# Fitting a minibinder to curved DNA-binding protein

Our target is curved DNA-binding protein from Piscirickettsiaceae, possibly a single domain of it: MLNTRYDISKDYFALLGVHHQACDKTIKQAYRKMARRYHPDVSKIHNATEKFQEISEAYEVLTKFKEAYWREFCRMNRQQSRPRYQSNSFRQRTASQPGSQKNKNDYQWRKQRPIRGKDRVITYPLTLRYAIRLLKIGYFYIPGLKVKMKFTRDAFLNKTFRLKGKGYHGLFGGEPGDYLVKFQLKLDSLKWELKGCDIYGTIQVPSTLLVPGMQLDLESPAGSASVTVPKNYSPNDYILVRNMGLPGDEINLPGHLYAKLIAA

We start from an 82-residue minibinder: GYGFSIDKDGNIVLDVDEDDDEDDEESLKKAMALLVKLFRLYKSSDDKKFRKRLEVAILNLIIFINSRFDLDVEMEEVEKKV

Predicted complex (target, then binder):
Amino acid sequence: MLNTRYDISKDYFALLGVHHQACDKTIKQAYRKMARRYHPDVSKIHNATEKFQEISEAYEVLTKFKEAYWREFCRMNRQQSRPRYQSNSFRQRTASQPGSQKNKNDYQWRKQRPIRGKDRVITYPLTLRYAIRLLKIGYFYIPGLKVKMKFTRDAFLNKTFRLKGKGYHGLFGGEPGDYLVKFQLKLDSLKWELKGCDIYGTIQVPSTLLVPGMQLDLESPAGSASVTVPKNYSPNDYILVRNMGLPGDEINLPGHLYAKLIAA
Amino acid sequence: GYGFSIDKDGNIVLDVDEDDDEDDEESLKKAMALLVKLFRLYKSSDDKKFRKRLEVAILNLIIFINSRFDLDVEMEEVEKKV
Repeated sequence: MLNTRYDISKDYFALLGVHHQACDKTIKQAYRKMARRYHPDVSKIHNATEKFQEISEAYEVLTKFKEAYWREFCRMNRQQSRPRYQSNSFRQRTASQPGSQKNKNDYQWRKQRPIRGKDRVITYPLTLRYAIRLLKIGYFYIPGLKVKMKFTRDAFLNKTFRLKGKGYHGLFGGEPGDYLVKFQLKLDSLKWELKGCDIYGTIQVPSTLLVPGMQLDLESPAGSASVTVPKNYSPNDYILVRNMGLPGDEINLPGHLYAKLIAA
Repeated sequence: GYGFSIDKDGNIVLDVDEDDDEDDEESLKKAMALLVKLFRLYKSSDDKKFRKRLEVAILNLIIFINSRFDLDVEMEEVEKKV
């Protein structure tokens, strides 16, 4: 009779930004992504609480009442087509093309063109410290793919690394897509700046240790470094620490660290 | 499932295959459990070559976790808790 579990005037698939034929995993992933974005405790987006309630409602309906909701939604909106959700298995069955493969007159609807699988894209955000560690190692094992890739300074040039055939599966005998890997250097601009291969930053040191001649151990993205406080120390001057920038390789010299020491 | 294997060259290869019905919180718990396991192996091993390969695997797993779950996990913070 009256159904208070969901509102058939709402398009819950559209609220989550997914197709009505999306599998439960895709629906769950869409919800998780939007929930993190609009979570009231962490989001600074205006009306995040209202958005969070909307996506939470959509997820609850699509996980608990999806078939009943979709049937009523389609009936109320007088949709012509049957829900594509029910027809997804029909498309996959046409991959078995009839034994009379060249009979075009009788099997036109069964002749499915191979569809290439979609590419997978993953972006690995790296802190400067992790990027330097990877450069020293020289390779990155891609989790889940059992593929070892060379890691060099060109990762900072927004390069896309393409792994052929490692993407999503194709349909109807189509080739799989590719796996596209990107690395994105995340710099904490309050701490560290990368200029070419050189690292610039400010390090807080207890004021009792800022005495000319004092030997200090500093922590940097490239590791620990020992420096001596200069006689003419100034908080506005950089102290050069050699070979503490980006690591060198066969064709590149190592960069340096330029650090300002300021009283904590 | 989350785990690791060793290839024929001795490299540690991460297995990060998730269940279809698993939510992100469960996946994160499993990923963090694997991370703790790798740290414990690192602390208990005397083999320099194996320890170096564990360091690489730990770094790769942290990079994966931060990407997959949009986090800022720090290696040193996890190491202290292990």

Consider the site first. A target helix offers Tyr130, Leu134 and Ile137 beside the positively charged Arg129 and Arg133. Target strands add Tyr124, Phe140 and Tyr141, and a loop presents Pro143 and Gly144. The binder covers this surface mainly with its second helix and second strand.

Mutations are always in the binder, and residues numbered above 82 are always the target's. Every structure and effect here is computed, from comparing predicted interfaces, and none is measured. Each step is judged against the parent sequence, the best design so far.

## 1. Met75Gln

Met75, in the third helix, rests against Arg133 and hydrogen-bonds to Tyr130 through its backbone. Met75Gln leaves the predicted hold on the target about as it was. Glutamine keeps the backbone bond and hydrogen-bonds to Arg133, apparently an even trade. Only improvements are carried forward, so methionine stays.

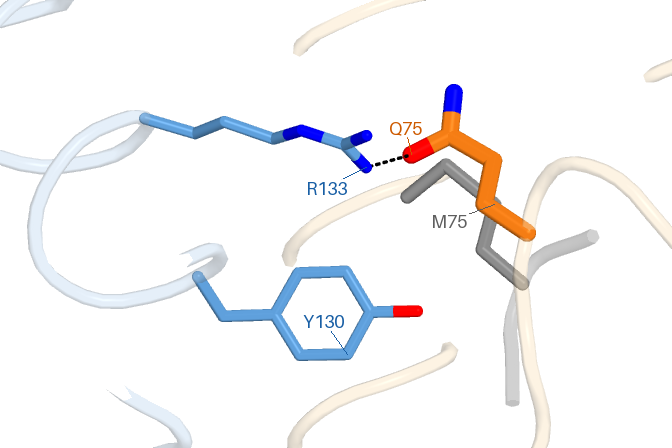
Met75Gln beside target Tyr130 and Arg133, with the old side chain gray, the new one orange and target residues blue. Throughout, dashed lines are the polar contacts of just the one model drawn; the text follows the consensus of the predictions, so the two can differ.

## 2. Phe64Ile

Phe64, in the second helix, lies against Pro143. As a result of Phe64Ile, much predicted affinity is lost. The model cannot place this variant reliably, but a flat aromatic face plausibly suits proline better than a branched aliphatic group does.

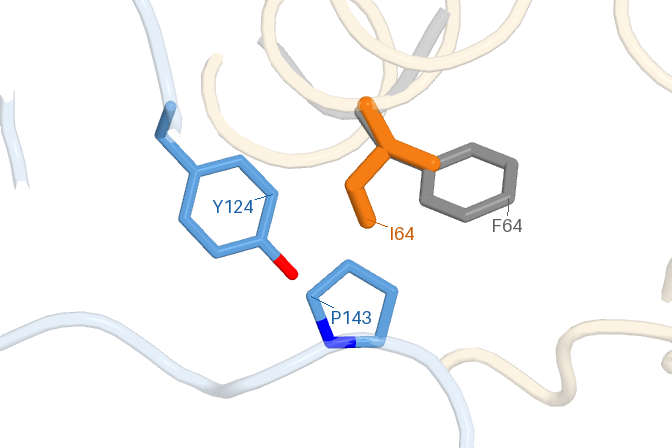
Phe64Ile laid onto the parent's pose, with target Tyr124 and Pro143.

## 3. Val16Thr/Leu59Phe/Ile62Phe

Val16, in the second strand, touches Pro143. In the second helix, Leu59 meets Tyr130, Arg133 and Leu134, and Ile62 meets Tyr130. Per the model, these mutations probably lower affinity sharply. The new residues keep those partners and Phe59 adds Ile137, but the binder moves, breaking the Val73 backbone bond to Tyr130 and the Glu76 salt bridge to Arg133. Two added rings may crowd the target helix, though no mutation is isolated.

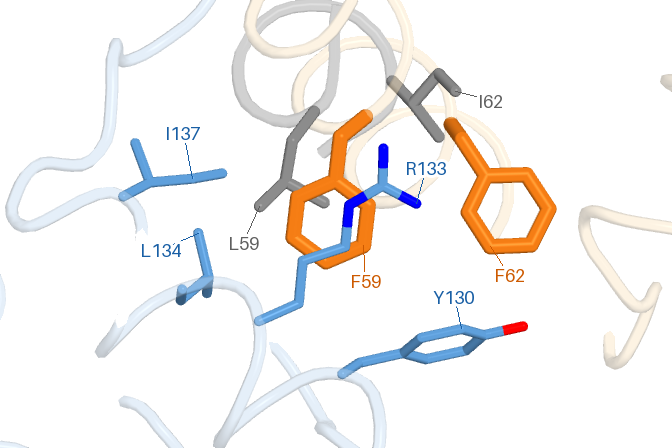
Leu59Phe and Ile62Phe with target Tyr130, Arg133, Leu134 and Ile137.

## 4. Leu14Phe/Asp24Trp/Ile63Phe

Leu14, in the second strand, touches Pro143 and shares a backbone hydrogen bond with Gly144. Asp24, in the first helix, has no steady partner, while Ile63 sits among Tyr124, Leu126, Leu134 and Phe140. Placed in the parent sequence, the trio shifts predicted binding very unfavorably. No trustworthy arrangement emerges. Phenylalanine may overfill the space around position 63, but any of the three could contribute.

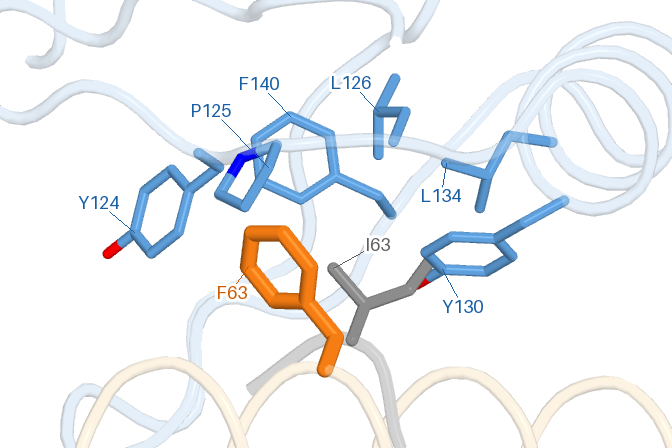
Ile63Phe among target Tyr124, Leu126, Leu134 and Phe140.

## 5. Leu59Phe/Glu74Gln/Glu76Asp

Leu59 leans on the target helix, where Glu74 pairs with Arg129, and Glu76 with both Arg129 and Arg133. On this prediction, the mutations would make binding much weaker. The binder's placement is uncertain. Phe59 now appears in two large losses, although neutralizing one acid and shortening another could also matter.

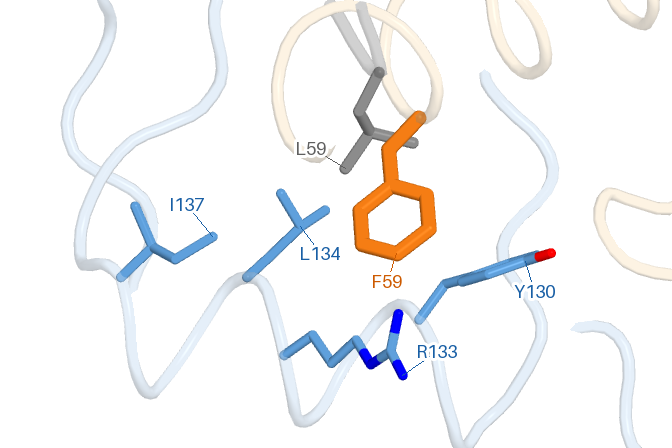
Leu59Phe with target Tyr130, Arg133, Leu134 and Ile137.

## 6. Phe69Trp

Phe69, at the end of the second helix, makes no lasting target contact. Phe69Trp leaves the modelled grip essentially unchanged. Tryptophan finds no steady partner either, which may explain the tolerance. The binder shifts, bringing Glu18 to Arg120 and Ser67 to Pro125, without evident benefit.

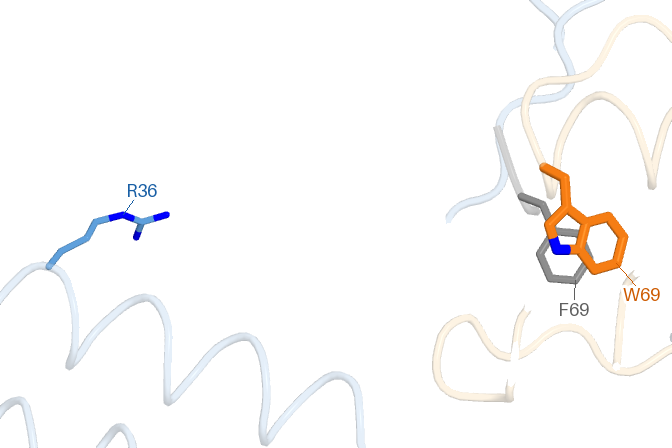
Phe69Trp with target Arg36.

## 7. Asp7Trp/Asn11Trp/Asp20Arg

The strand residues Asp7 and Asn11 both hydrogen-bond to Tyr141, and the loop residue Asp20 has no regular partner. With these mutations, predicted affinity is neither gained nor lost. Both tryptophans lie against Tyr141, Trp7 also reaching Lys146 and Trp11 reaching Tyr139, while Arg20 only grazes target Lys28. Packing seems able to replace hydrogen bonding here.

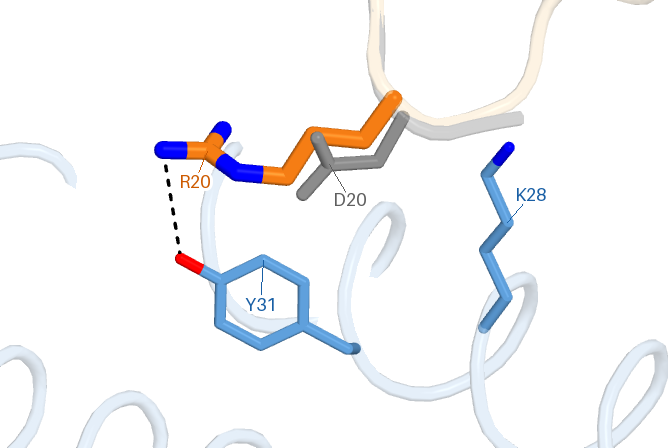
Asp20Arg with target Lys28 and Tyr31, the parent laid onto the new pose.

## 8. Leu14Phe

Now Leu14, the partner of Pro143 and Gly144, changes alone. Per the model, Leu14Phe probably lowers affinity. The ring touches Tyr141 and Pro143, but the backbone bond to Gly144 disappears and Asn11 lets go of Tyr141. The extra bulk likely pushes the strand out of position.

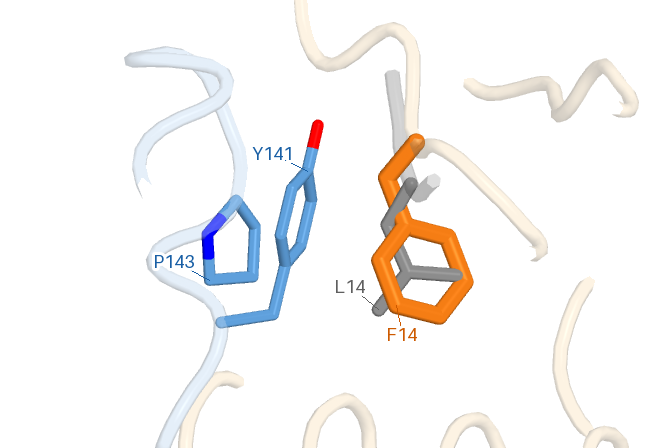
Leu14Phe with target Tyr141 and Pro143, the parent laid onto the new pose.

## 9. Val16Ile/Phe64His/Met75Pro

Val16 and Phe64 both touch Pro143, while Met75 engages Tyr130 and Arg133. In the parent sequence, these mutations shift computed binding unfavorably. Ile16 and His64 still reach Pro143. Pro75 touches Tyr130 but gives up the backbone bond and the Arg133 contact. Proline's missing amide hydrogen is one possible cause, and histidine's smaller, more polar ring is another.

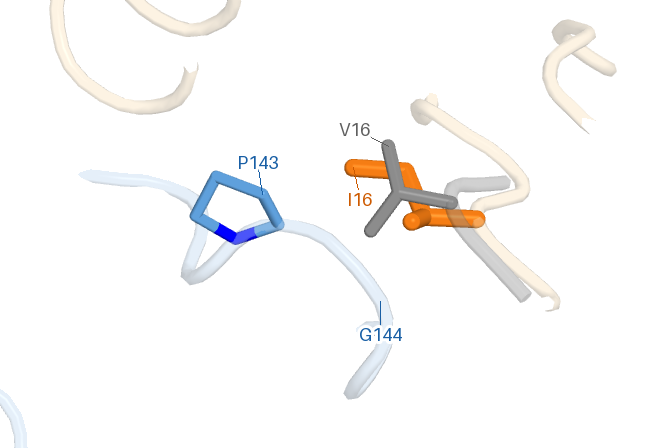
Val16Ile with target Pro143 and Gly144, the parent laid onto the new pose.

## 10. Asp70Ser

Asp70, in the loop after the second helix, has no steady hold on the target. On this prediction, Asp70Ser would make binding no different. Serine is equally unengaged, suggesting that the charge is dispensable.

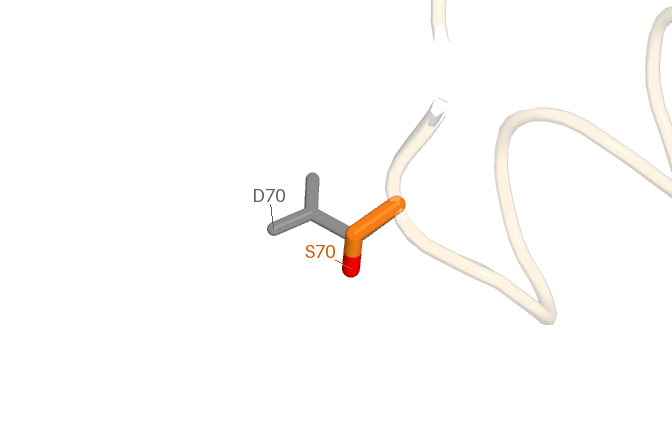
Asp70Ser, the parent laid onto the new pose, with no target residue near enough to draw.

## 11. Asp70Gly

The same unpartnered aspartate now becomes glycine. Asp70Gly leaves the predicted hold far looser. Glycine makes no steady contact, but the binder moves and Asp72 loses its salt bridge to Lys186. Since serine is tolerated, the likely trouble is glycine's flexibility unsettling the loop.

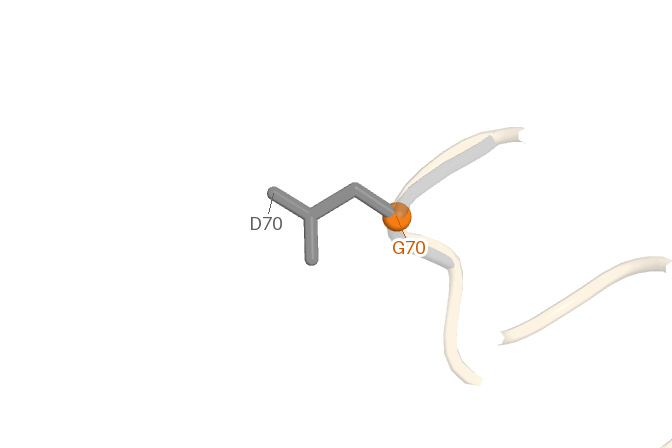
Asp70Gly, the parent laid onto the new pose, with no target residue in range.

## 12. Glu18Asp/Leu59Val/Glu74Asp

Glu18, in a loop, has no steady partner, Leu59 rests on the target helix, and Glu74 pairs with Arg129. As a result of these mutations, expected affinity hardly moves. Val59 touches Arg133 and Ile137, and Asp74 keeps the salt bridge, so shorter side chains seem acceptable. Asp72 again parts from Lys186, suggesting that this loss alone does not explain step 11.

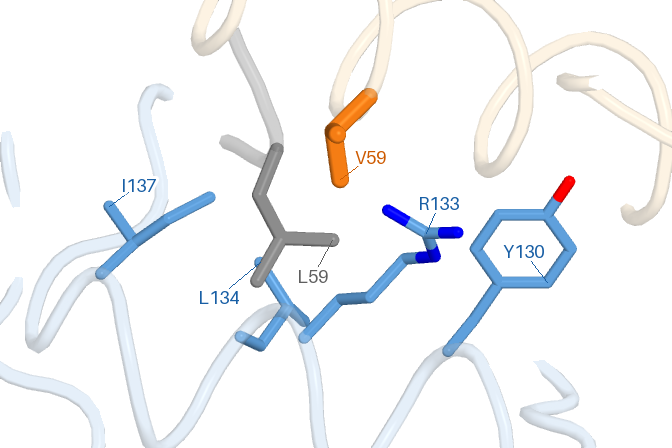
Leu59Val with target Tyr130, Arg133, Leu134 and Ile137.

## 13. Asp21Gly

Asp21 is another loop residue without a lasting target contact. Per the model, Asp21Gly probably does not alter affinity. Glycine stays unengaged, while a shift pairs Glu18 with Arg120. The cost of glycine apparently depends on which loop receives it.

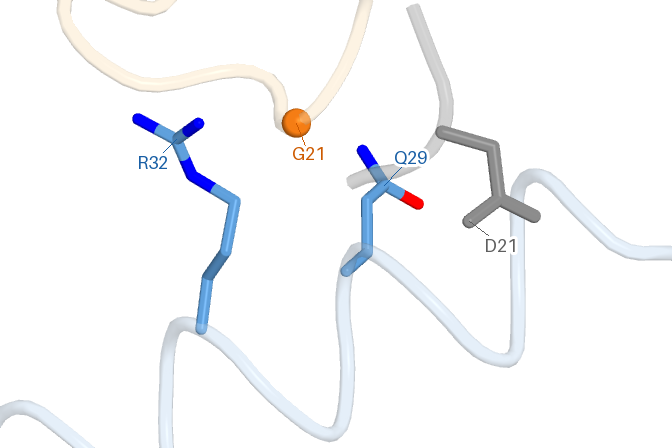
Asp21Gly with target Gln29 and Arg32, the parent laid onto the new pose.

## 14. Val13Leu/Ile63Leu/Phe69Leu

Val13 touches Tyr141 and Lys146, Ile63 occupies the hydrophobic patch around Leu126, and Phe69 has no steady partner. Together, the mutations leave predicted binding about where it was. Leu13 and Leu63 keep the old contacts, Leu63 adds Tyr130, and Leu69 reaches target Arg32, Ala35 and Arg36. However, Leu59 releases Arg133, Val73 releases Tyr130 and Glu74 releases Arg129, so gains and losses may cancel.

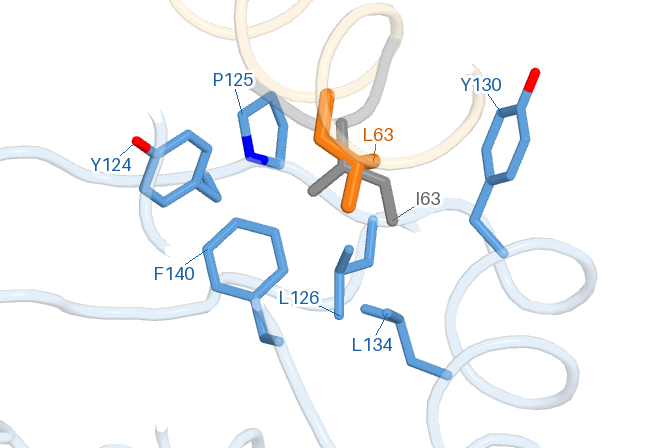
Ile63Leu with target Tyr124, Leu126, Tyr130, Leu134 and Phe140, the parent laid onto the new pose.

## 15. Val13Tyr

Val13 faces Tyr141 and Lys146 from the second strand. On this prediction, Val13Tyr would make binding stronger. Tyrosine keeps both partners, and the binder resettles so that Val56 also meets Tyr141. A broad ring probably covers the target's tyrosine and the lysine's hydrocarbon stem better than valine or leucine can. This variant becomes the parent sequence.

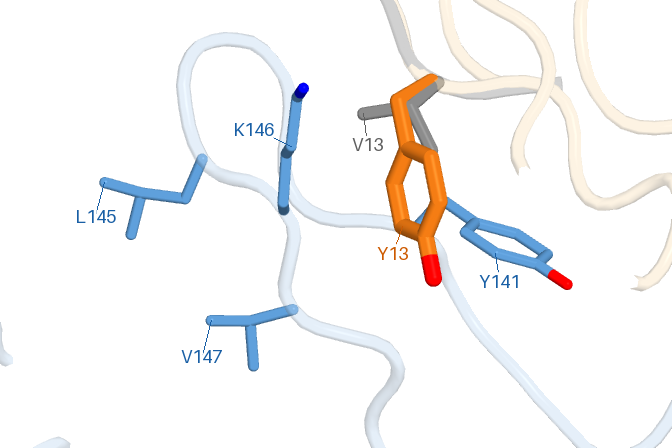
Val13Tyr with target Tyr141, Leu145, Lys146 and Val147, the earlier binder laid onto the new pose.

## 16. Asn60Met/Phe64Tyr/Glu74Asp

Asn60, in the second helix, touches Phe140 and hydrogen-bonds to the Tyr141 backbone. Phe64 lies on Pro143, and Glu74 pairs with Arg129. These mutations leave the predicted hold tighter than that of the Tyr13 parent, and all are kept.

Met60 trades the hydrogen bond for nonpolar contact with Phe140, Pro143 and Phe183. Tyr64 spans Pro143 and Tyr124, and Asp74 retains Arg129. Elsewhere, Asn11 gains Lys148, Lys52 gains Ile137 and Glu55 gains Arg133, while Ile63 leaves Leu134 and Phe140. Fuller packing by a flexible methionine and an aromatic ring is a plausible explanation, but no single mutation can take the credit.

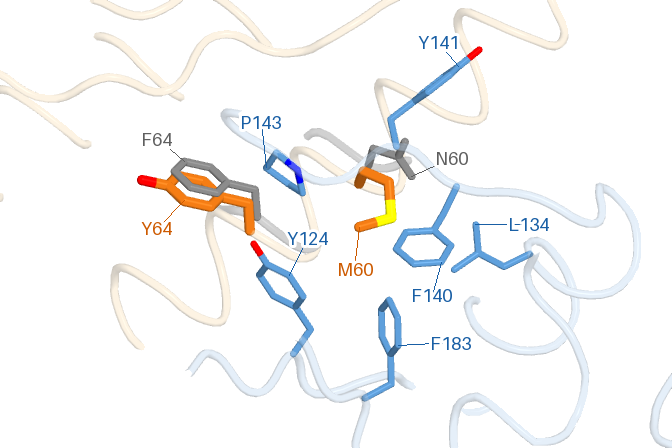
Asn60Met and Phe64Tyr with target Tyr124, Phe140, Tyr141, Pro143 and Phe183.

## What this target wants

The best design by prediction carries Val13Tyr/Asn60Met/Phe64Tyr/Glu74Asp and has a confidently modelled interface: GYGFSIDKDGNIYLDVDEDDDEDDEESLKKAMALLVKLFRLYKSSDDKKFRKRLEVAILMLIIYINSRFDLDVDMEEVEKKV

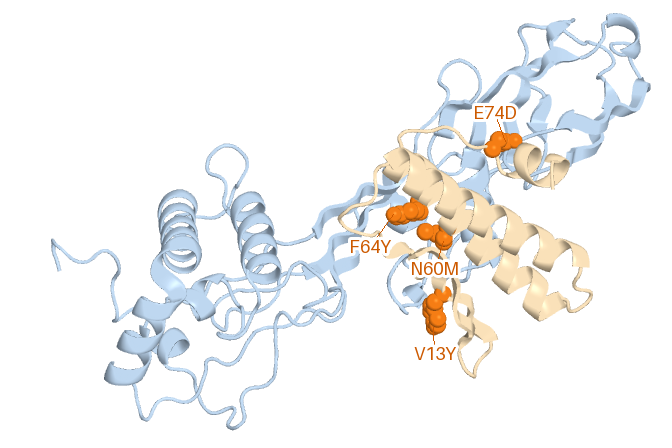
The whole final complex, target pale blue and binder pale orange, with side chains that differ from the start as orange spheres.

On the binder's second strand, the predictions favor tyrosine at 13, against Tyr141 and Lys146, and leucine at 14, preserving the backbone bond to Gly144. On the second helix, they favor aliphatic residues at 56, 59, 62 and 63, and a six-membered aromatic ring at 64 against Pro143. Methionine at 60 and tyrosine at 64 are supported only as part of a combination. Acids at 74 and 76 complement Arg129 and Arg133, and either acid serves at 74.

The predictions argue against phenylalanine at 14, isoleucine at 64 and glycine at 70, even though position 70 makes no steady target contact. More tentatively, because these mutations never appear alone, they also disfavor phenylalanine at 59, 62 or 63 and proline at 75.